How can a binder cover an oily patch of protein while also satisfying the charged and polar groups around it? That is the problem at this site on a Bet v I/Major latex protein domain-containing protein from Pentapetalae, where phenylalanines and leucines lie among lysines, aspartates and serines. Our binder is a nanobody, numbered sequentially like the target. The structures and binding effects discussed here are all computed, and none is measured.

Target: MAYETKTQAKVSVGIQTLWKALSHDMRFIVPKAFSTHVRDIQLLEGDGGLHSILLFHLSDGASERYQKERIVEFDESSCSIGLEVTEGGKLDAGFSAYTTFFKLTAAAEAETVVDIRVVYQTDTGESLISTQKTTDPTLSFLNCLEAYLRNEV

Starting nanobody: QVQLAESGGGLVQAGGSLRLSCAASGRTDSIANMGWFRQAPGKERDFVAGIDWDDGKTYYADSVKGRFTITRDNYKNTLYLQMDSLKPEDTAVYYCKGLLFGPFPWDAYKVWGQGTLVTVSS

Predicted structure:
Amino acid sequence: MAYETKTQAKVSVGIQTLWKALSHDMRFIVPKAFSTHVRDIQLLEGDGGLHSILLFHLSDGASERYQKERIVEFDESSCSIGLEVTEGGKLDAGFSAYTTFFKLTAAAEAETVVDIRVVYQTDTGESLISTQKTTDPTLSFLNCLEAYLRNEV
Amino acid sequence: QVQLAESGGGLVQAGGSLRLSCAASGRTDSIANMGWFRQAPGKERDFVAGIDWDDGKTYYADSVKGRFTITRDNYKNTLYLQMDSLKPEDTAVYYCKGLLFGPFPWDAYKVWGQGTLVTVSS
């Protein structure tokens, strides 16, 4: 059975800057913005667009981990991107499927509204996961990314 | 990180009762869910019961509904499994499992305890 959670964030970064950070430049910006948690993001397959596979190399202070994500939605005209976990990460933590969708809408010159949708399934026999546990980490991600991008000139 | 330590396993007669404990230690503020799993010899590890750590909602496998009760003590960070009306088919190694969610999307972990053996004799 698939579940869906939605939320919205307002990010004080212009849509073009934020879109590049979440799409074309994600594998370069995210390791810099989250350097204590993300060591590197490697492009394993594809050109960085639809159907590309990204390998996140992670460190949590106690162990090295990784997760693979496939870009399952990529639309430049609507500034929409979807990222499905295909190995590791959430799939090691009670989820059998986990996909995050972002859609960006300009609110002002330096302000973007981000619609966030998480579609997930849990392993048979696992407890249901609180809806806040699927969207709150993504909101925290956007908040830290916002802070990083605002400090770049 | 979080470490889990189970206790309370042992030998019990069919129809009897047993209470398992799982003490969580370390950085326990990220616990999102905890649960019990069991593995009988030659079988895969199966879900028994789980509890949402924030709202206390509980979930049970059909095979244990009405006989087992999962509870928690958030002050002691301890998970319990009260097992009543035990049957020989409940014989297994019982494992405590924690799901931990940190502040960012990639901060999702699972941890297992070492397991505690429950033997139910005929």
């Amino acid at each position: 059975m698939a579940y869906e959670t939605k939320t919205q964030a307002k990010v004080s970064v212009g849509i073009q800057t934020l879109w590049k950070a979440l799409s074309h430049d994600m594998r370069f910006i995210v390791p810099k913005a989250f350097s204590t948690h993300v060591r590197d993001i490697q492009l394993l397959e594809g050109d960085g667009g639809l159907h590309s596979i990204l390998l996140f190399h992670l460190s949590d202070g106690a162990s090295e981990r990784y997760q693979k994500e496939r870009i399952v939605e990529f639309d430049e005209s609507s500034c929409s991107i979807g990222l499905e976990v295909t190995e590791g990460g959430k799939l090691d933590a009670g989820f059998s499927a986990y996909t995050t969708f972002f859609k960006l809408t300009a609110a002002a010159e330096a302000e973007t509204v981000v619609d966030i949708r998480v579609v997930y399934q849990t392993d048979t026999g696992e407890s249901l996961i609180s809806t806040q546990k699927t969207t709150d980490p993504t909101l925290s991600f956007l908040n830290c990314l916002e802070a990083y991008l605002r400090n770049e000139v | 990180q979080v470490q889990l330590a189970e206790s309370g396993g042992g030998l019990v007669q069919a129809g009897g009762s047993l209470r398992l404990s799982c003490a969580a230690s370390g950085r326990t503020d990220s616990i999102a869910n905890m649960g019990w799993f069991r593995q009988a010899p030659g079988k895969e590890r199966d879900f028994v019961a789980g509890i949402d750590w924030d709202d206390g909602k509980t979930y049970y496998a059909d095979s244990v509904k009405g006989r087992f009760t999962i509870t928690r003590d958030n002050y002691k960070n301890t998970l319990y499994l009260q097992m009543d009306s035990l049957k020989p088919e409940d014989t297994a190694v019982y494992y405590c499992k924690g799901l931990l969610f940190g502040p960012f999307p990639w901060d999702a972990y699972k941890v297992w305890g070492q397991g505690t053996l429950v033997t139910v004799s005929s």

Each variant is compared with the reference, the best design so far. Substitutions always belong to the binder.

What does L99→P do in CDR3, where the leucine rests against target A93?

Prediction: The modelled interface deteriorates, and no reliable pose emerges. Proline lacks leucine's reach and restricts the backbone, either of which could unsettle the loop.

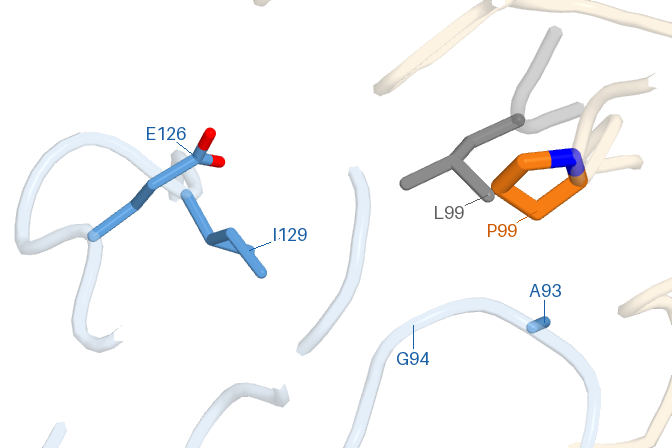
L99→P near target A93 and I129, with the old side chain gray, the new one orange and target residues blue. Throughout, dashed lines are the polar contacts of just the one model drawn; the text follows the consensus of the predictions, so the two can differ.

CDR3's K110 lies against target D92. Does K110→R matter if the charge stays the same?

Prediction: The substitution is computed to be favorable and enters the reference. Arginine touches target A93 and forms a salt bridge with target D123, while binder L99 gains target F95. The broader guanidinium group probably reaches partners that lysine misses.

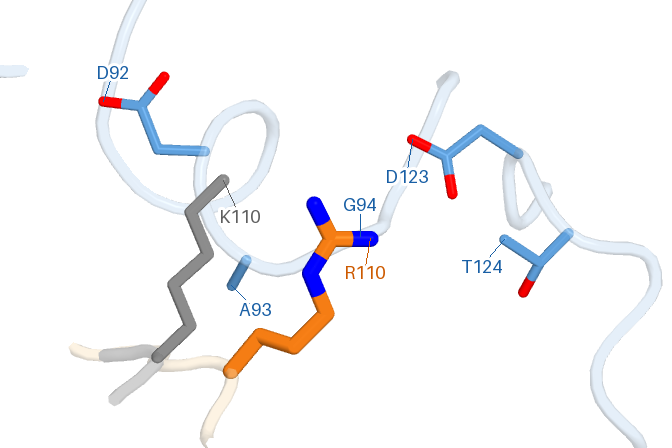
K110→R near target D92, A93 and D123.

CDR3's F104 nestles among target F34, H37, S140, F141 and C144, while R110 holds its salt bridge. What comes of F104→Y/R110→I?

Prediction: The pair is computed to be unfavorable, with no dependable pose. A hydroxyl may suit the largely nonpolar pocket poorly, and isoleucine cannot form a salt bridge, but the two effects cannot be separated.

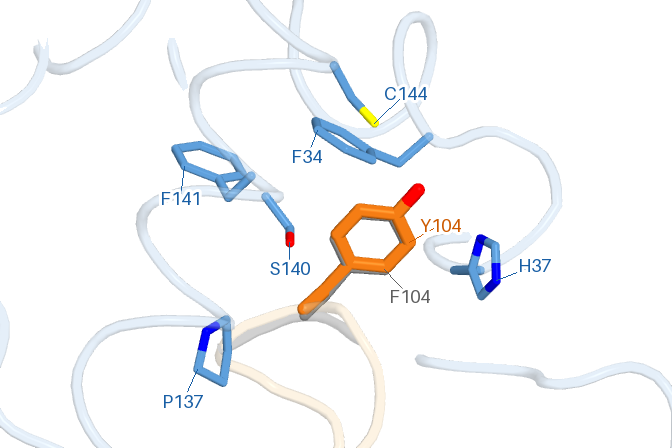
F104→Y near target F34, H37, S140, F141 and C144.

In CDR2, Y59 covers target S127 and L128. How does Y59→R compare?

Prediction: The modelled interface is about as good, so the reference stays. Arginine keeps only target L128, and binder W106 loses target F56. A long side chain can apparently stand in for the ring here.

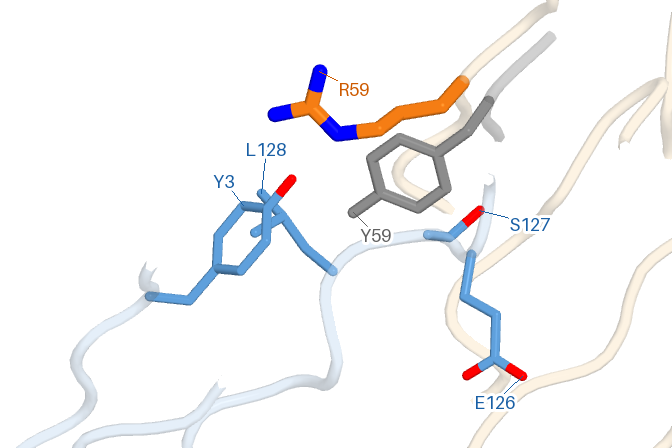
Y59→R near target E126, S127 and L128.

CDR3's F101 touches target K90, F95, I129, K133 and P137. What follows from F101→G?

Prediction: The modelled interface deteriorates sharply, and the pose becomes uncertain. Removing the side chain probably leaves a hydrophobic gap and loosens the loop.

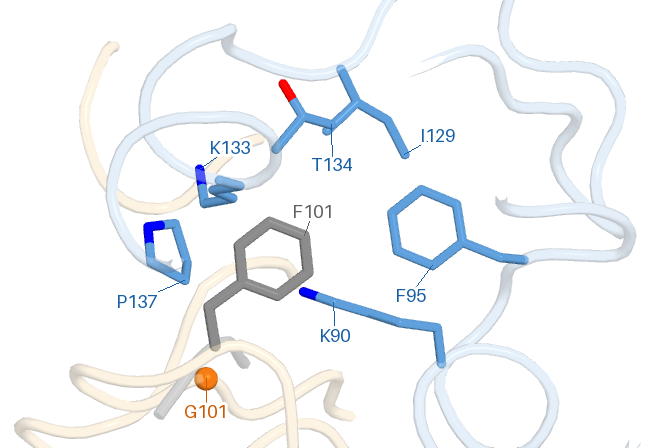
F101→G near target K90, F95, I129, K133 and P137.

Return to R110, which meets target A93 and D123. What about R110→Y alone?

Prediction: Tyrosine is computed to be unfavorable and yields no trustworthy pose. A flexible cation seems to suit this acidic neighborhood better than a neutral ring.

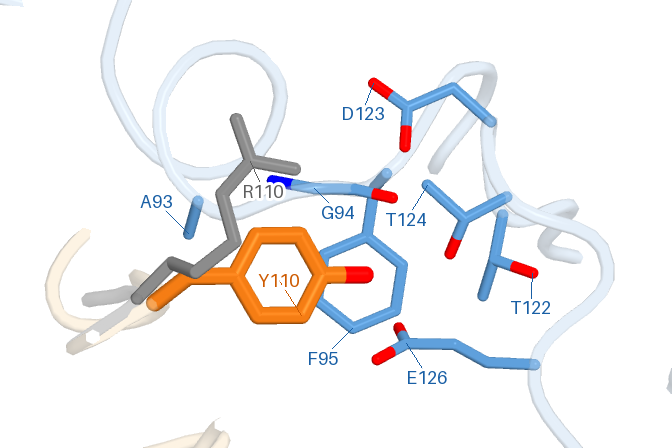
R110→Y near target A93, D123 and E126, with the variant laid onto the reference's pose.

G102 in CDR3 only grazes target P137. What is the effect of G102→D?

Prediction: It is computed to be strongly unfavorable, leaving no reliable pose. So slight a contact does not explain this; the loop may need glycine's backbone freedom or lack room for a carboxylate.

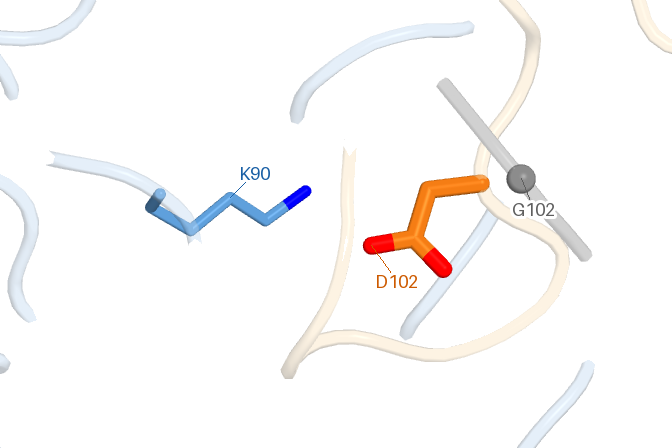
G102→D near target K90.

CDR1's I31 makes a backbone hydrogen bond to target K133. How does I31→Y fare?

Prediction: The modelled interface deteriorates. Tyrosine only brushes target K133, binder A32 and D54 lose that lysine, and binder D52 loses its bond to the backbone of target S130. The ring may displace CDR1 and its neighbors.

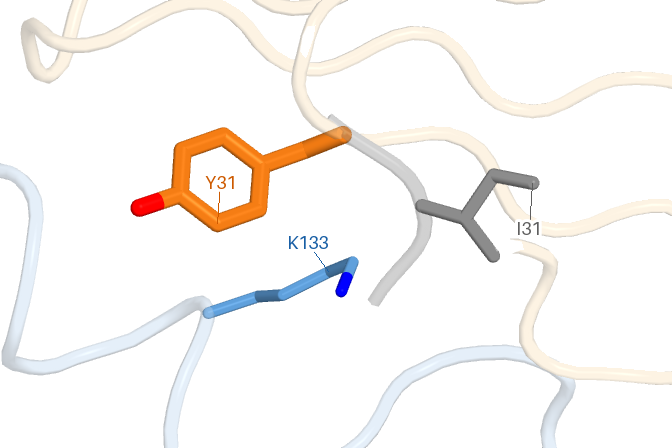
I31→Y near target K133.

D54 in CDR2 also lies against target K133. What happens with D54→W?

Prediction: The computed result is essentially unchanged, and aspartate stays. Tryptophan scarcely meets the lysine, and a few contacts elsewhere disappear, including binder L99 with target F95. This position may be exposed enough to tolerate bulk without using it.

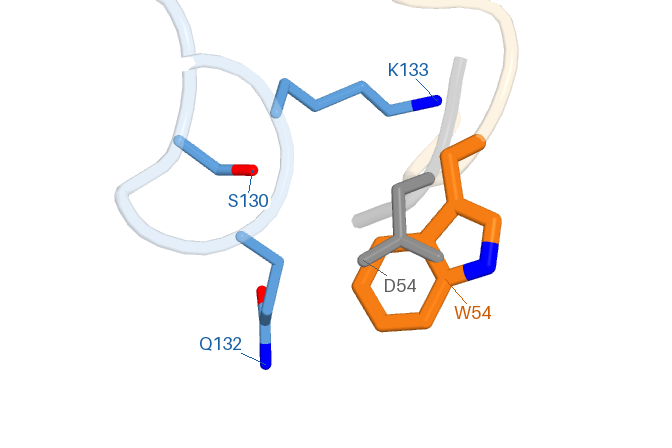
D54→W near target S130, Q132 and K133.

CDR3's Y109 leans on target R65 and hydrogen-bonds to it. Where does Y109→Q lead?

Prediction: The modelled interface holds roughly level, and the reference is unchanged. Glutamine touches target R65 without the hydrogen bond. Binder R110 gains a salt bridge with target E126, perhaps offsetting contacts lost by binder F37, D52 and D54.

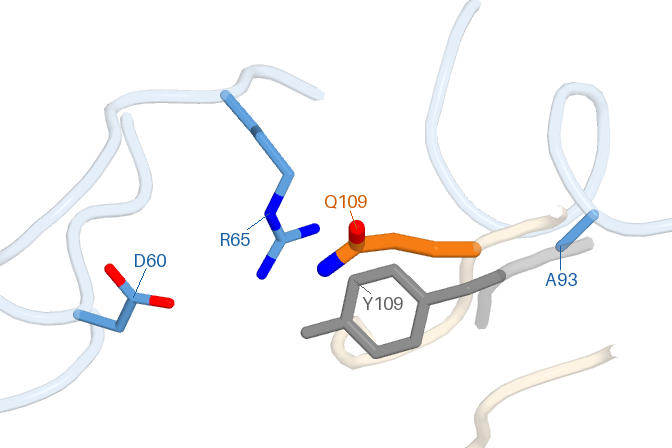
Y109→Q near target D60, R65 and A93.

In CDR3, L99 now touches target A93 and F95, and A108 touches target K90. What does L99→W/A108→P bring?

Prediction: The combination is computed to be strongly unfavorable, and no pose is convincing. Tryptophan could crowd the interface and proline could distort the loop; this variant cannot tell us which.

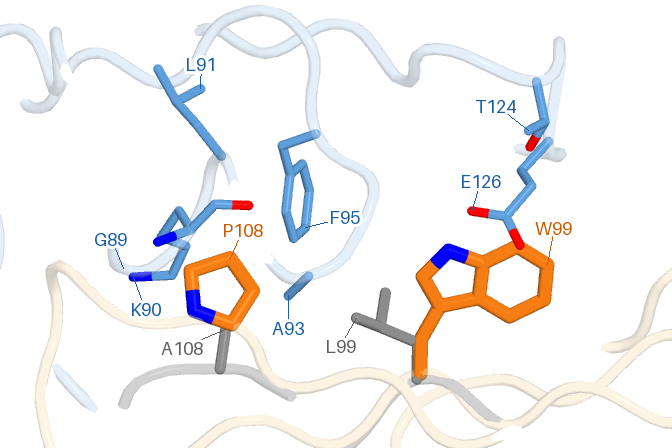
L99→W/A108→P near target K90, A93 and F95, with the variant laid onto the reference's pose.

CDR2's D52 hydrogen-bonds to target S130, including its backbone, and A108 still meets target K90. What of D52→N/A108→V?

Prediction: The modelled interface improves, and both substitutions are carried forward. Asparagine lies against target I129 and bonds to its backbone, while valine keeps target K90. Binder D54 now bonds to target S130 and binder L99 reaches target L128, although binder R110 loses its salt bridge with target D123. An amide can donate hydrogen bonds as well as accept them, which may suit this loop, but valine could equally be responsible.

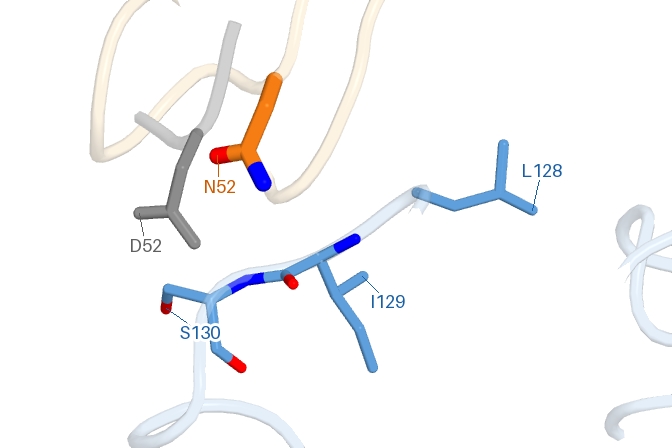
D52→N near target L128, I129 and S130.

K57 in CDR2 has no lasting contact with the target. What does K57→R change?

Prediction: The effect is computed to be about neutral, and lysine is kept. Arginine reaches target L128 and binder Y59 touches target S127, but these contacts, probably peripheral, seem to add little.

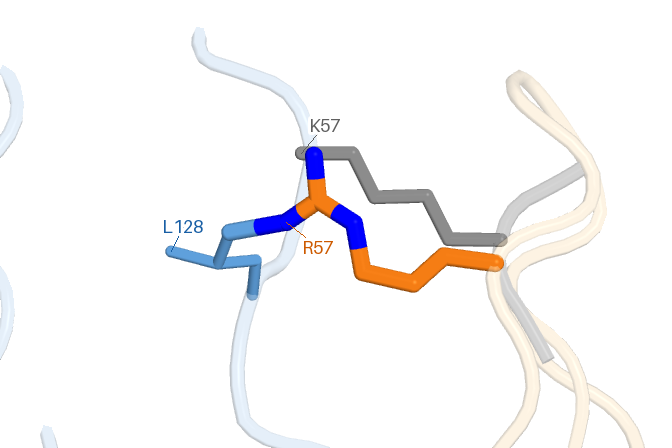
K57→R near target L128.

CDR1's D29 and I31 now both just skim target K133. How does D29→Y/I31→L turn out?

Prediction: The modelled interface deteriorates. Neither new residue holds a contact. Binder S30 gains a hydrogen bond to target K133, but binder N52 stops packing against target I129 and binder L99 loses target L128. A shift in CDR1 may spread to adjacent loops, though neither substitution can be singled out.

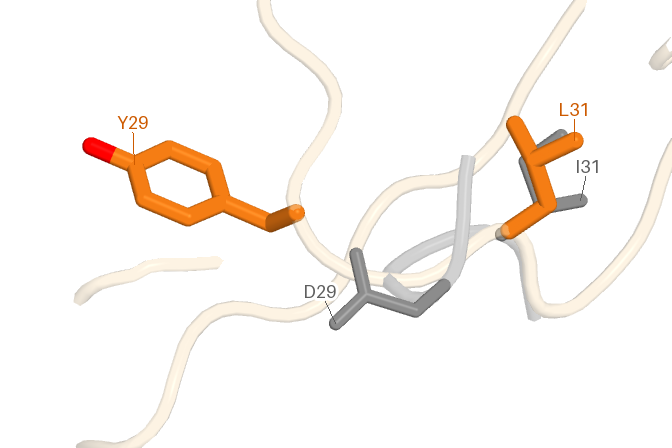
D29→Y/I31→L, with no target residue close enough to be drawn.

L99 currently sits among target A93, F95 and L128. What does L99→W do by itself?

Prediction: It is computed to be strongly unfavorable, with no dependable pose. Tryptophan could thus account for the earlier loss alongside A108→P, though the reference has since changed. Together with L99→P, this suggests a space fitted to leucine's size and flexibility.

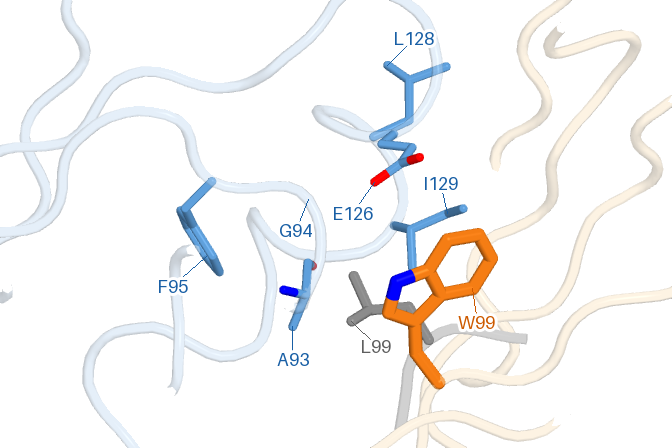
L99→W near target A93, F95, L128 and I129.

CDR1's N33 touches target L128 and bonds to its backbone, while CDR3's P103 grazes target D136, P137 and S140. What results from N33→S/P103→K?

Prediction: The modelled interface improves greatly, and both join the reference. Serine keeps target L128 without the hydrogen bond, and lysine settles against target S140. Binder N52 gains target L128 and a bond to target S130, and binder Y59 bonds to the backbone of target S127, while binder L99 loses target L128. Serine may make room for CDR2, or replacing proline may relax CDR3; the credit cannot be divided.

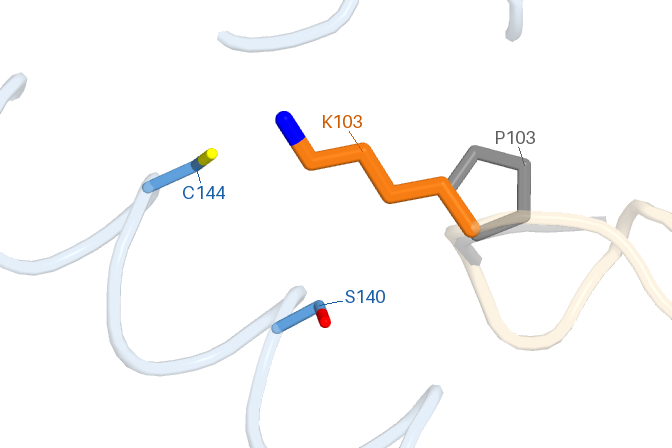
P103→K near target S140 and C144.

F101 now contacts target F95, I129 and K133. How does F101→I compare?

Prediction: Isoleucine is computed to be favorable and is kept. It retains target I129 and K133, while binder V108 picks up target F95. Given the result with glycine, this position seems to need hydrophobic bulk, with a compact branched chain fitting better than a ring.

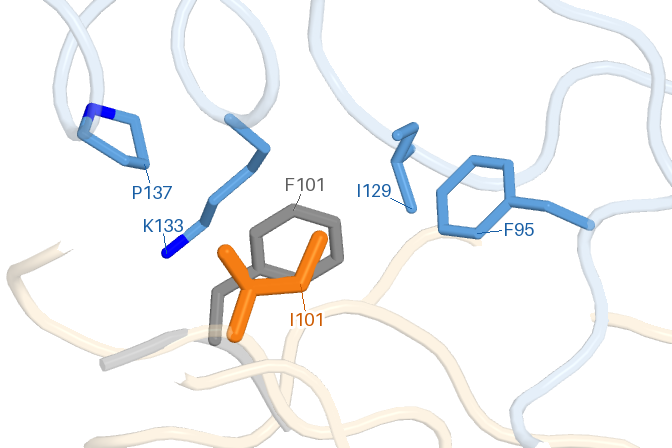
F101→I near target F95, I129, K133 and P137.

The best design overall carries N33→S/D52→N/F101→I/P103→K/A108→V/K110→R. It is predicted to bind far better than the start, with a confidently modelled interface.

Final nanobody: QVQLAESGGGLVQAGGSLRLSCAASGRTDSIASMGWFRQAPGKERDFVAGINWDDGKTYYADSVKGRFTITRDNYKNTLYLQMDSLKPEDTAVYYCKGLLIGKFPWDVYRVWGQGTLVTVSS

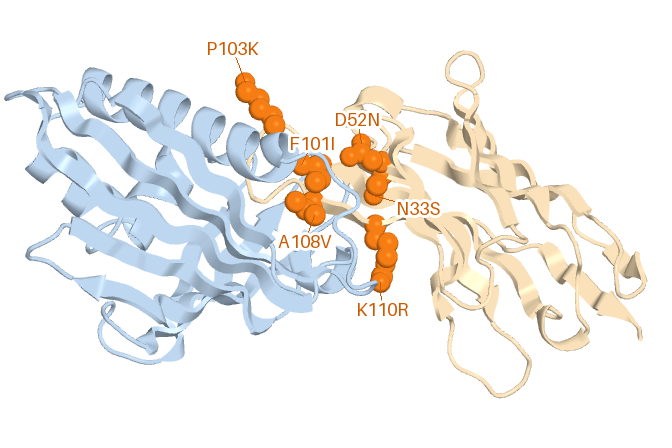
The final complex, with the target pale blue, the binder pale orange and side chains that differ from the start as orange spheres.

What, then, does this target want? The predictions favor a hydrophobic CDR3. Binder F104 and W106 cover the patch around target F34 and F141, while the backbones of binder P105 and W106 bond to target K90 and R65. These roles rest mainly on modelled contacts, since F104 changes only in a pair and the other two never change. Nearby, the predictions favor leucine at binder position 99, isoleucine at 101, glycine at 102 and arginine at 110.

Along target S127 to S130, they favor hydrogen-bonding partners such as binder N52 and Y59, with the pairs N52/V108 and S33/K103 each supported only jointly. Binder positions 54, 57, 59 and 109 tolerate the alternatives tried without gain. The predictions disfavor proline or tryptophan at 99, glycine at 101, aspartate at 102, and tyrosine at 31 or 110.